The target is UDP-4-amino-4,6-dideoxy-N-acetyl-beta-L-altrosamine N-acetyltransferase from Pseudomonadaceae.

Target sequence: MSAVPAPTFQLRPVTLDDAALLLRWRNAEPVRQCMYNTAEIALPEHQRWLQRELANPASRHLLLERDGAPVGYASLADISERHRRCTWGFNLGDASQPRGTGLRMLALLAEQVFEVLQLEKICSEVLDFNAASLRVHQRLGFVAEGRLRRHIHRPDGVFDVEVLALFAEDWRRLRGPLLAELFDE

Starting minibinder sequence: MTKEEFLKLLEEFEENPPKDAEEISKTLRENGIAVLPFGPNSNIIGVEDMTLEELKAQLKRIYKILK

This is the structural model for those sequences.
């Protein structure tokens, strides 16, 4: 008999009470600060931004919780009920997490888009060298819709962007075995 | 961790290359680094989900930006 039960994962809506946590993740990420020389943002400024975002009907902001503790952030942007699509984004938080945490977060986010919001398409853009993200998107059933060539210019090079989409009908076919694999013991 | 401390860590990786992904991820964790960015608004993937080749390539890209 196992002495330690498997962790539980849940997505919940971000609230204003999460502002300090989200700011901590933004400000304390040392590699990002080193790379982009970003100034720290004060909490009242971040709270104002979050208040505006939570009031925006074209966006959703969610936290991934593992056994009740927040471990990642997921977002939906450009939510269009008219065109039945949205764009998604995500970041893990500042604590180390087990392998597969990102995949679990995005599987739950796809459930939010297709089951709760009843949209038909998720759009995503991924830098072509972000192989781990591309692998996660492939596991979720995303398909390529295009490639934005020489789209990003940086001190370390010029890079392409993969344009990907996930469709509700494809998700319905994929999700059963996948969710069982990710969330059943 | 300061920029200078991080650059020193990356230079130590070049001088004494880690043998596998576990060694890199362990060293990053010990220095408080759970994720590596790919750009200002890029999806941030945890170091535990990256292969050895992906970790080495990304650390090299970061070094080019910082030096």
């Amino acid at each position: 008999m196992s002495a330690v039960p498997a962790p539980t994962f849940q997505l919940r809506p971000v609230t204003l009470d999460d502002a300090a946590l989200l700011l901590r993740w933004r400000n304390a990420e040392p590699v990002r600060q080193c790379m982009y020389n970003t100034a720290e943002i004060a909490l009242p400024e971040h709270q104002r931004w979050l208040q505006r975002e939570l009031a925006n009907p074209a966006s959703r902001h969610l936290l991934l919780e593992r056994d009740g503790a927040p471990v990642g952030y997921a977002s939906l942007a450009d939510i269009s009920e008219r065109h039945r699509r949205c764009t998604w984004g995500f970041n893990l938080g500042d604590a180390s997490q087990p392998r597969g945490t990102g995949l679990r977060m995005l599987a739950l986010l796809a459930e939010q888009v297709f089951e709760v919001l009843q949209l038909e398409k998720i759009c995503s853009e991924v830098l072509d060298f972000n192989a781990a993200s591309l692998r996660v998107h492939q596991r979720l059933g995303f398909v390529a819709e295009g490639r934005l060539r020489r789209h990003i210019h940086r001190p370390d090079g010029v890079f392409d962007v993969e344009v990907l989409a996930l469709f509700a009908e494809d998700w319905r076919r994929l999700r059963g075995p996948l969710l069982a694999e990710l969330f059943d013991e | 961790m300061t920029k200078e401390e991080f650059l020193k860590l990356l230079e130590e990786f070049e001088e004494n290359p880690p043998k596998d992904a576990e060694e890199i991820s362990k060293t990053l964790r010990e220095n408080g680094i759970a994720v590596l960015p790919f750009g200002p608004n890029s999806n941030i993937i945890g170091v535990e989900d990256m292969t050895l080749e992906e970790l080495k390539a990304q650390l090299k890209r970061i070094y080019k930006i910082l030096k």

Nothing here has been measured in the laboratory: all structures and effects on binding are computed.

The first design carries I33F/E48D. Both positions lie in a long binder loop, where I33 rests against target V31 and the backbone of E48 hydrogen-bonds to target R99. Predicted binding is essentially unchanged, so the starting design remains the parent sequence. F33 meets target P30 instead, and D48 keeps the hydrogen bond, probably because a backbone interaction depends little on side-chain length.

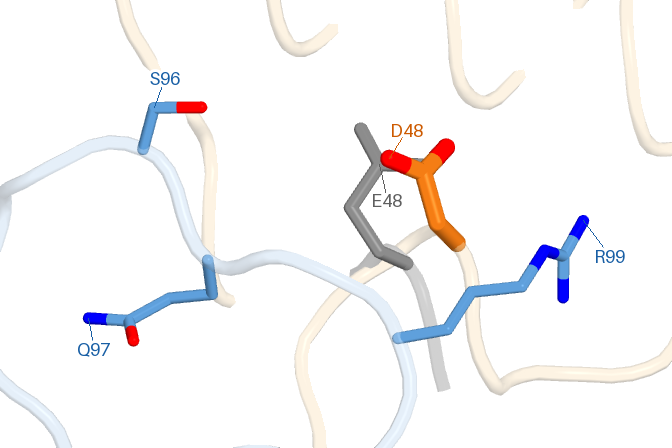
Binder substitution E48D beside target S96, Q97 and R99, with the old side chain in gray, the new one in orange and target residues in blue. In every panel, a dashed line is a polar contact in that particular model; the text goes by what most predictions agree on, which may be fewer bonds.

In F38K/I62H, the loop residue being replaced lies against target F129 and N130 and bonds through its backbone to target R154, while I62, in binder helix 3, touches target V31 and M35. The calculation strongly disfavors the pair. The binder cannot be placed reliably, so its new contacts are unknown. Putting charged or polar groups against largely nonpolar surfaces is a plausible cause.

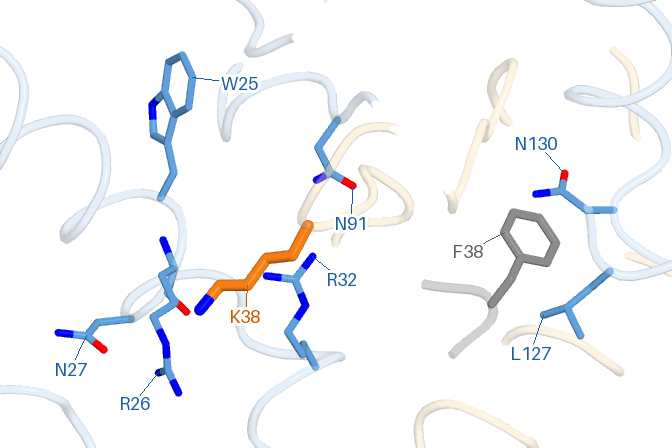
F38K, overlaid on the parent pose, with nearby target residues including R32, N91, L127 and N130.

I33M/E54K changes the binder's contact with target V31 along with a helix 3 glutamate that touches target A131 and forms a salt bridge with target R135. This design is predicted to diminish binding greatly, and it yields no dependable structure of the complex. A lysine facing R135 could turn attraction into repulsion, although the methionine may also contribute.

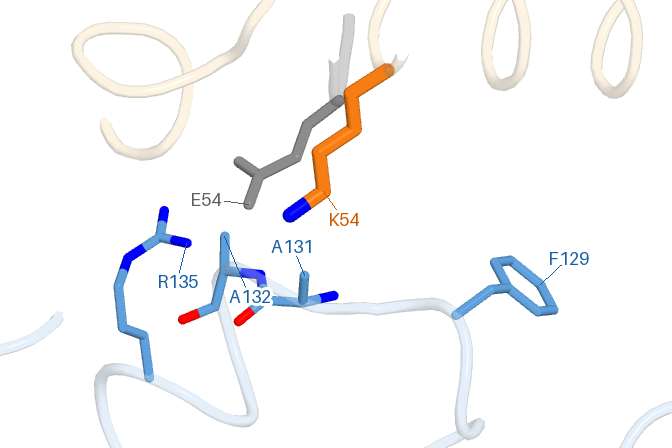
E54K, overlaid on the parent pose, near target F129, A131, A132 and R135.

E48D/I65Q revisits the loop position bonded to target R99 and replaces I65 of helix 3, which leans on target D156. It is heavily disfavored by the calculation, and the binding arrangement is uncertain. Because E48D is tolerated alongside I33F, suspicion falls on the loss of the isoleucine's packing, but I65Q is not tested alone.

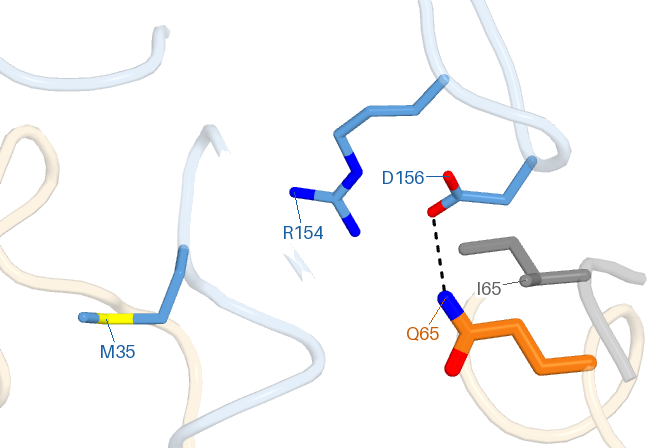
I65Q with target M35, R154 and D156.

V35N/I44S alters two loop residues. Binder V35 only grazes target L92 and G93, while I44 contacts target N91 through both packing and a backbone hydrogen bond. The pair is predicted to boost binding and enters the parent sequence. N35 now hydrogen-bonds to target E29, and S44 keeps the N91 bond while pairing its backbone with that of target F90. Binder R29 also gains hydrogen bonds to the target backbone at G93, D94 and A95. Compact polar residues may help the loop settle against these polar groups, though neither substitution can be credited separately.

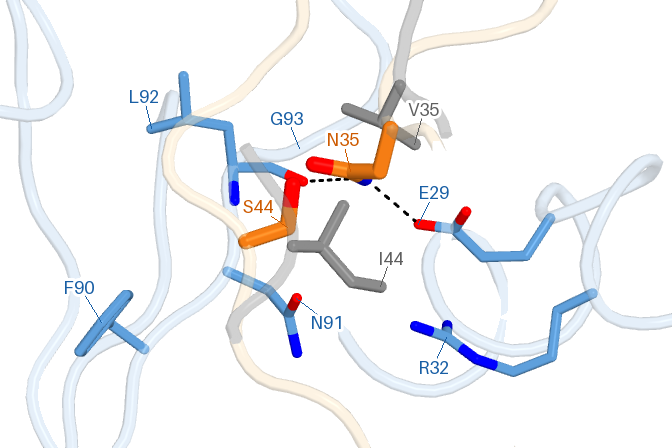
I44S and V35N among target E29, R32, F90, N91, L92 and G93.

On this parent sequence, A34E/S44Q replaces an alanine that skims target G93 and D94, as well as the serine bonded to target F90 and N91. The calculation disfavors the design. E34 reaches target D94, A95 and the backbone of S96, and Q44 preserves the serine's backbone bonds. However, binder R29 loses its bonds to target G93, D94 and A95. The glutamate may compete with R29 for the same target loop, so that its new contacts come at the expense of existing ones.

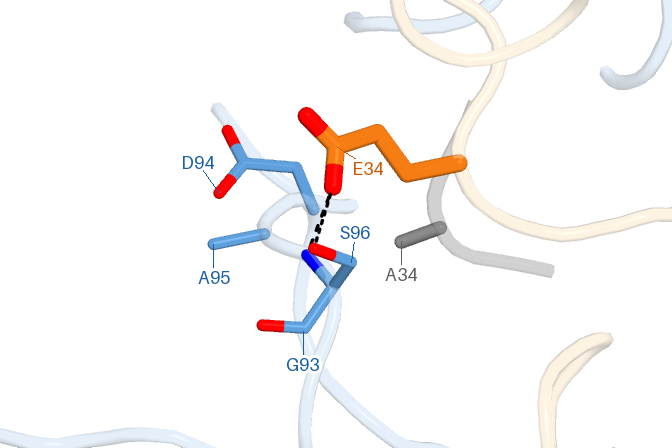
A34E alongside target G93, D94, A95 and S96.

G39V/R61L changes a loop glycine in faint contact with target R32, Y36 and R154, and a helix 3 arginine that lies on target F129 and F159 and forms a salt bridge with target D156. Binding is predicted to diminish. V39 meets Y36 and L61 retains only F129, while binder F38 loses its backbone bond to target R154. Either a stiffer loop or the removal of the arginine's contacts could be responsible.

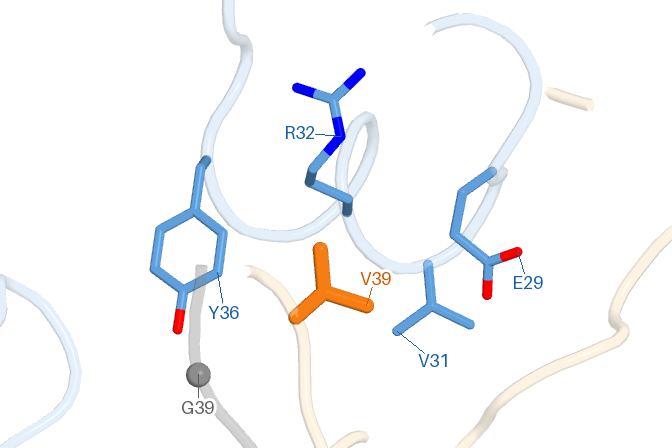
G39V near target E29, V31, R32 and Y36, with the parent binder overlaid on the new pose.

In N35A/F38Q, the binder's asparagine bonded to target E29 and its aromatic ring against target F129 and N130 are both exchanged. This design is disfavored by the calculation. A35 merely brushes target L92, and Q38 keeps its contacts with target N130 and R154 but leaves F129. The likely costs are a side-chain hydrogen bond that alanine cannot make and aromatic packing that glutamine cannot reproduce. The latter would also fit the design containing F38K.

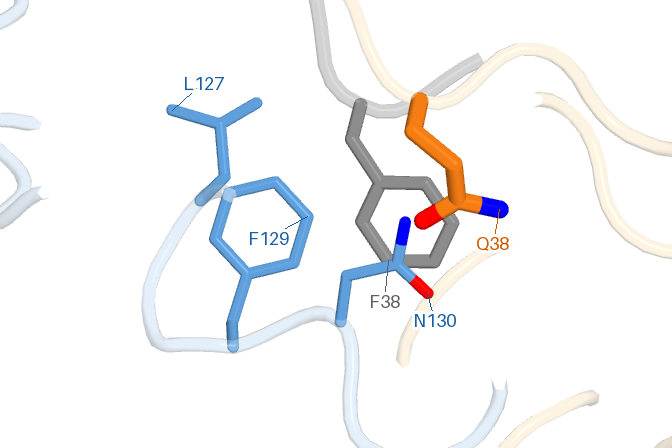
F38Q with target L127, F129 and N130.

T51E/I62M replaces a loop threonine resting on target R135 and the isoleucine against target V31 and M35. The substitutions are predicted to diminish binding. Despite its complementary charge, E51 scarcely reaches target R99 or R135. M62 moves to target C34, binder F6 and I33 slip from target V31 to P30, and N35 loses its bond to target E29. These changes suggest that the binder's nonpolar face has shifted to a poorer fit.

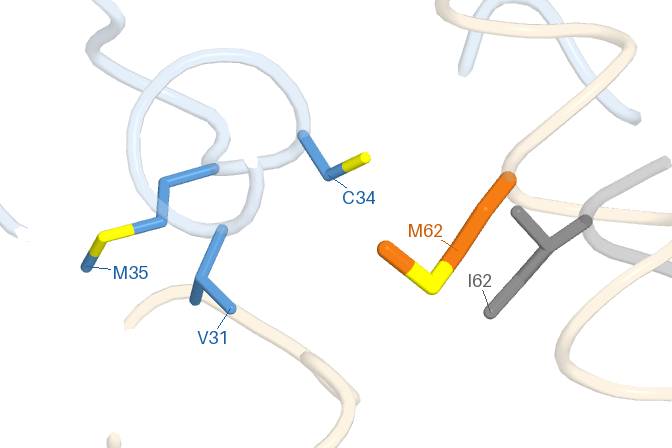
I62M beside target V31, C34 and M35.

R29Y/E54Q removes two charges. R29, in binder helix 2, touches target S96 and bonds to the backbone of target G93, D94 and A95, while E54 contacts target A131 and A132 and pairs with R135. The calculation disfavors this design by a wide margin and gives no trustworthy placement. Tyrosine cannot match arginine as a hydrogen-bond donor, and glutamine cannot form a salt bridge, so either change could explain the result.

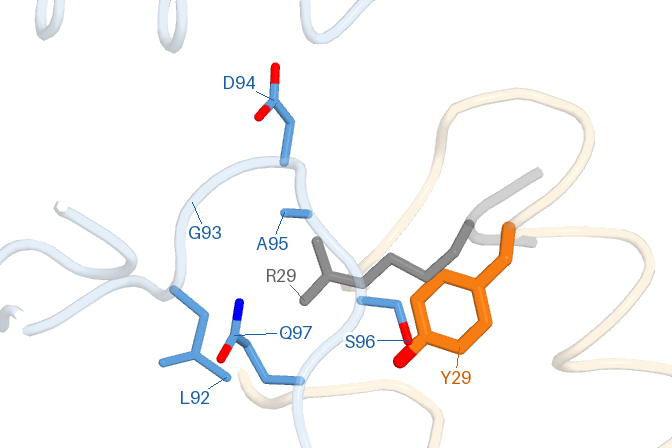
R29Y beside the target segment from L92 to Q97.

The single substitution E30K reverses the charge of a helix 2 residue that has no persistent contact with the target. It is predicted to boost binding and joins the parent sequence. K30 has no regular partner either. Elsewhere, binder F6 gains target C34 and the F38 backbone bonds to target Y36, while some contacts disappear, including the salt bridge from R61 to target D156. The contacts do not explain the gain, which might reflect longer-range electrostatics.

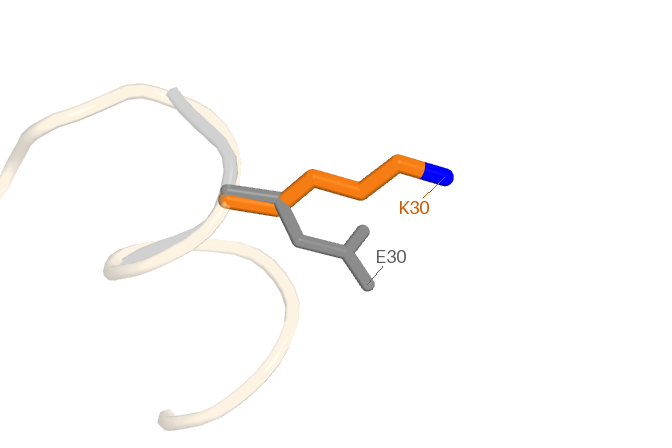
E30K on the binder, with no target residue close enough to draw.

I62M is now made alone, in a parent sequence whose I62 rests on target M35. Binding is predicted to diminish sharply. Once again M62 lies against target C34, and binder F6 moves from target V31 to P30. This time the effect belongs to the methionine. Both residues are hydrophobic, so shape is the likely issue: branched isoleucine appears to seat helix 3 in a way that the longer, flexible chain does not.

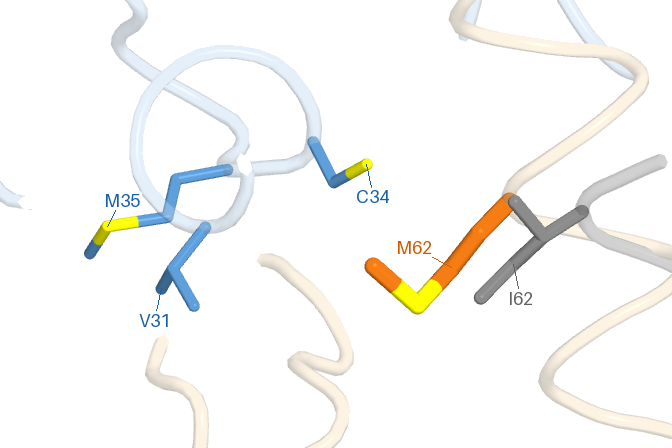
The single substitution I62M with target V31, C34 and M35.

T2F/E11K alters binder helix 1, where T2 just reaches target C34 and E11 has no lasting target contact. The calculation favors the design, and both substitutions are carried into the parent sequence. F2 spreads across target P30, V31 and C34, whereas K11 finds no stable partner. Fuller coverage of this nonpolar patch is a reasonable explanation, but a contribution from the charge reversal cannot be excluded, particularly given E30K.

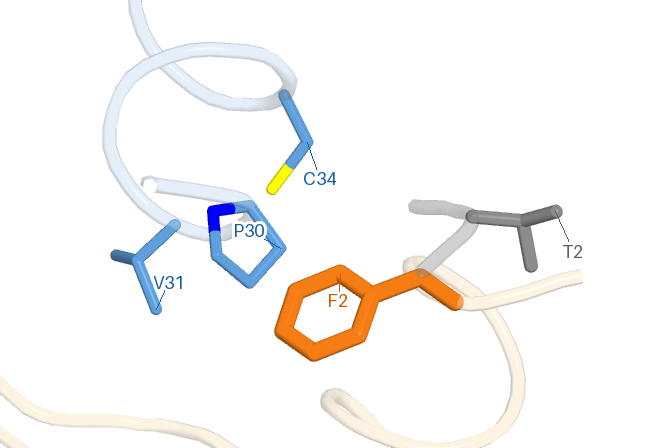
T2F with target P30, V31 and C34.

V47I adds a methylene group to a binder loop residue that does not consistently touch the target. Predicted binding stays about level, and the parent sequence keeps its valine. I47 likewise remains unengaged, so the extra carbon probably has little to act on. Binder E48 loses a hydrogen bond to the backbone of target Q97 without evident cost.

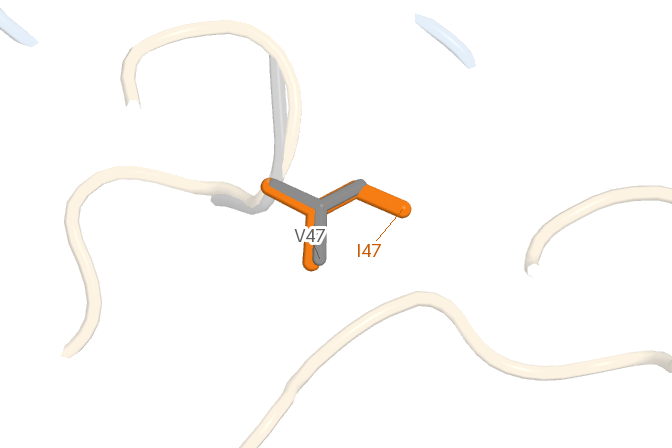
V47I on the binder, with no target residue near enough to show.

F2W/P40W puts tryptophan in place of the phenylalanine covering target P30, V31 and C34, and of a loop proline that sits on target Y36 and bonds through its backbone to target R32. The pair is strongly disfavored by the calculation. W2 touches target E29 and P30, while W40 occupies a different site formed by target E125, L127, I152 and V161. Binder F6 and I33 both lose target V31. The bulky rings seem to displace the binder, although their separate effects are unknown.

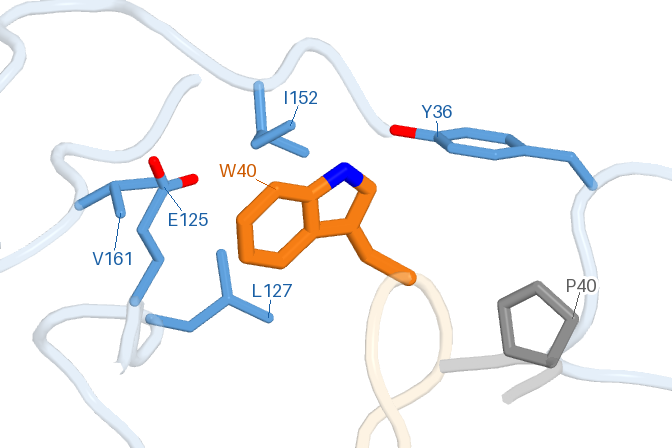
P40W with target Y36, E125, L127, I152 and V161, the parent binder overlaid on the new pose.

The best design overall carries T2F/E11K/E30K/V35N/I44S, and the calculation favors it greatly over the starting design.

Final sequence: MFKEEFLKLLKEFEENPPKDAEEISKTLRKNGIANLPFGPNSNSIGVEDMTLEELKAQLKRIYKILK

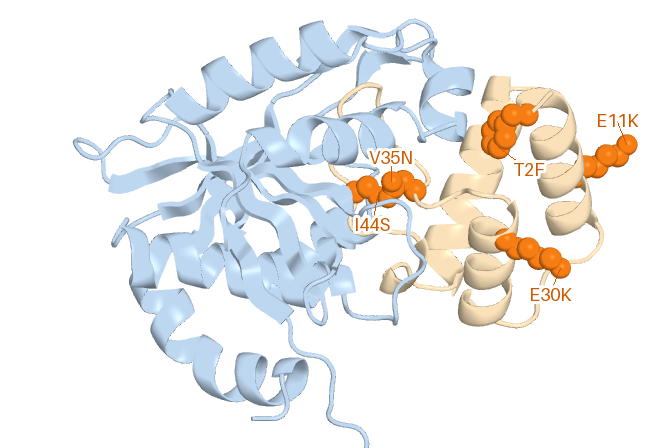
The final complex, with the target in pale blue, the binder in pale orange and side chains that differ from the start as orange spheres.

The predictions favor a binder that covers target P30, V31, C34 and M35 with well-fitted nonpolar side chains, supplied here by F2, F6, I33, P37, I62, I65 and L66. Shape matters on this patch: isoleucine is clearly preferred to methionine at binder position 62. Along the target backbone from F90 to A95, and at target E29, the favored designs offer hydrogen bonds through R29, N35 and the backbone of S44. They also keep aromatic F38 against target F129 and acidic E54 opposite target R135. Away from the interface, lysine is favored at binder position 30 and is compatible with a gain at position 11.

The calculations argue against polar replacements at binder positions 38, 62 and 65, removal of the charges at 29 and 54, and added bulk at loop positions 34, 39 and 40. These cautions rest on paired substitutions, so each is less certain than the preference for isoleucine over methionine at position 62.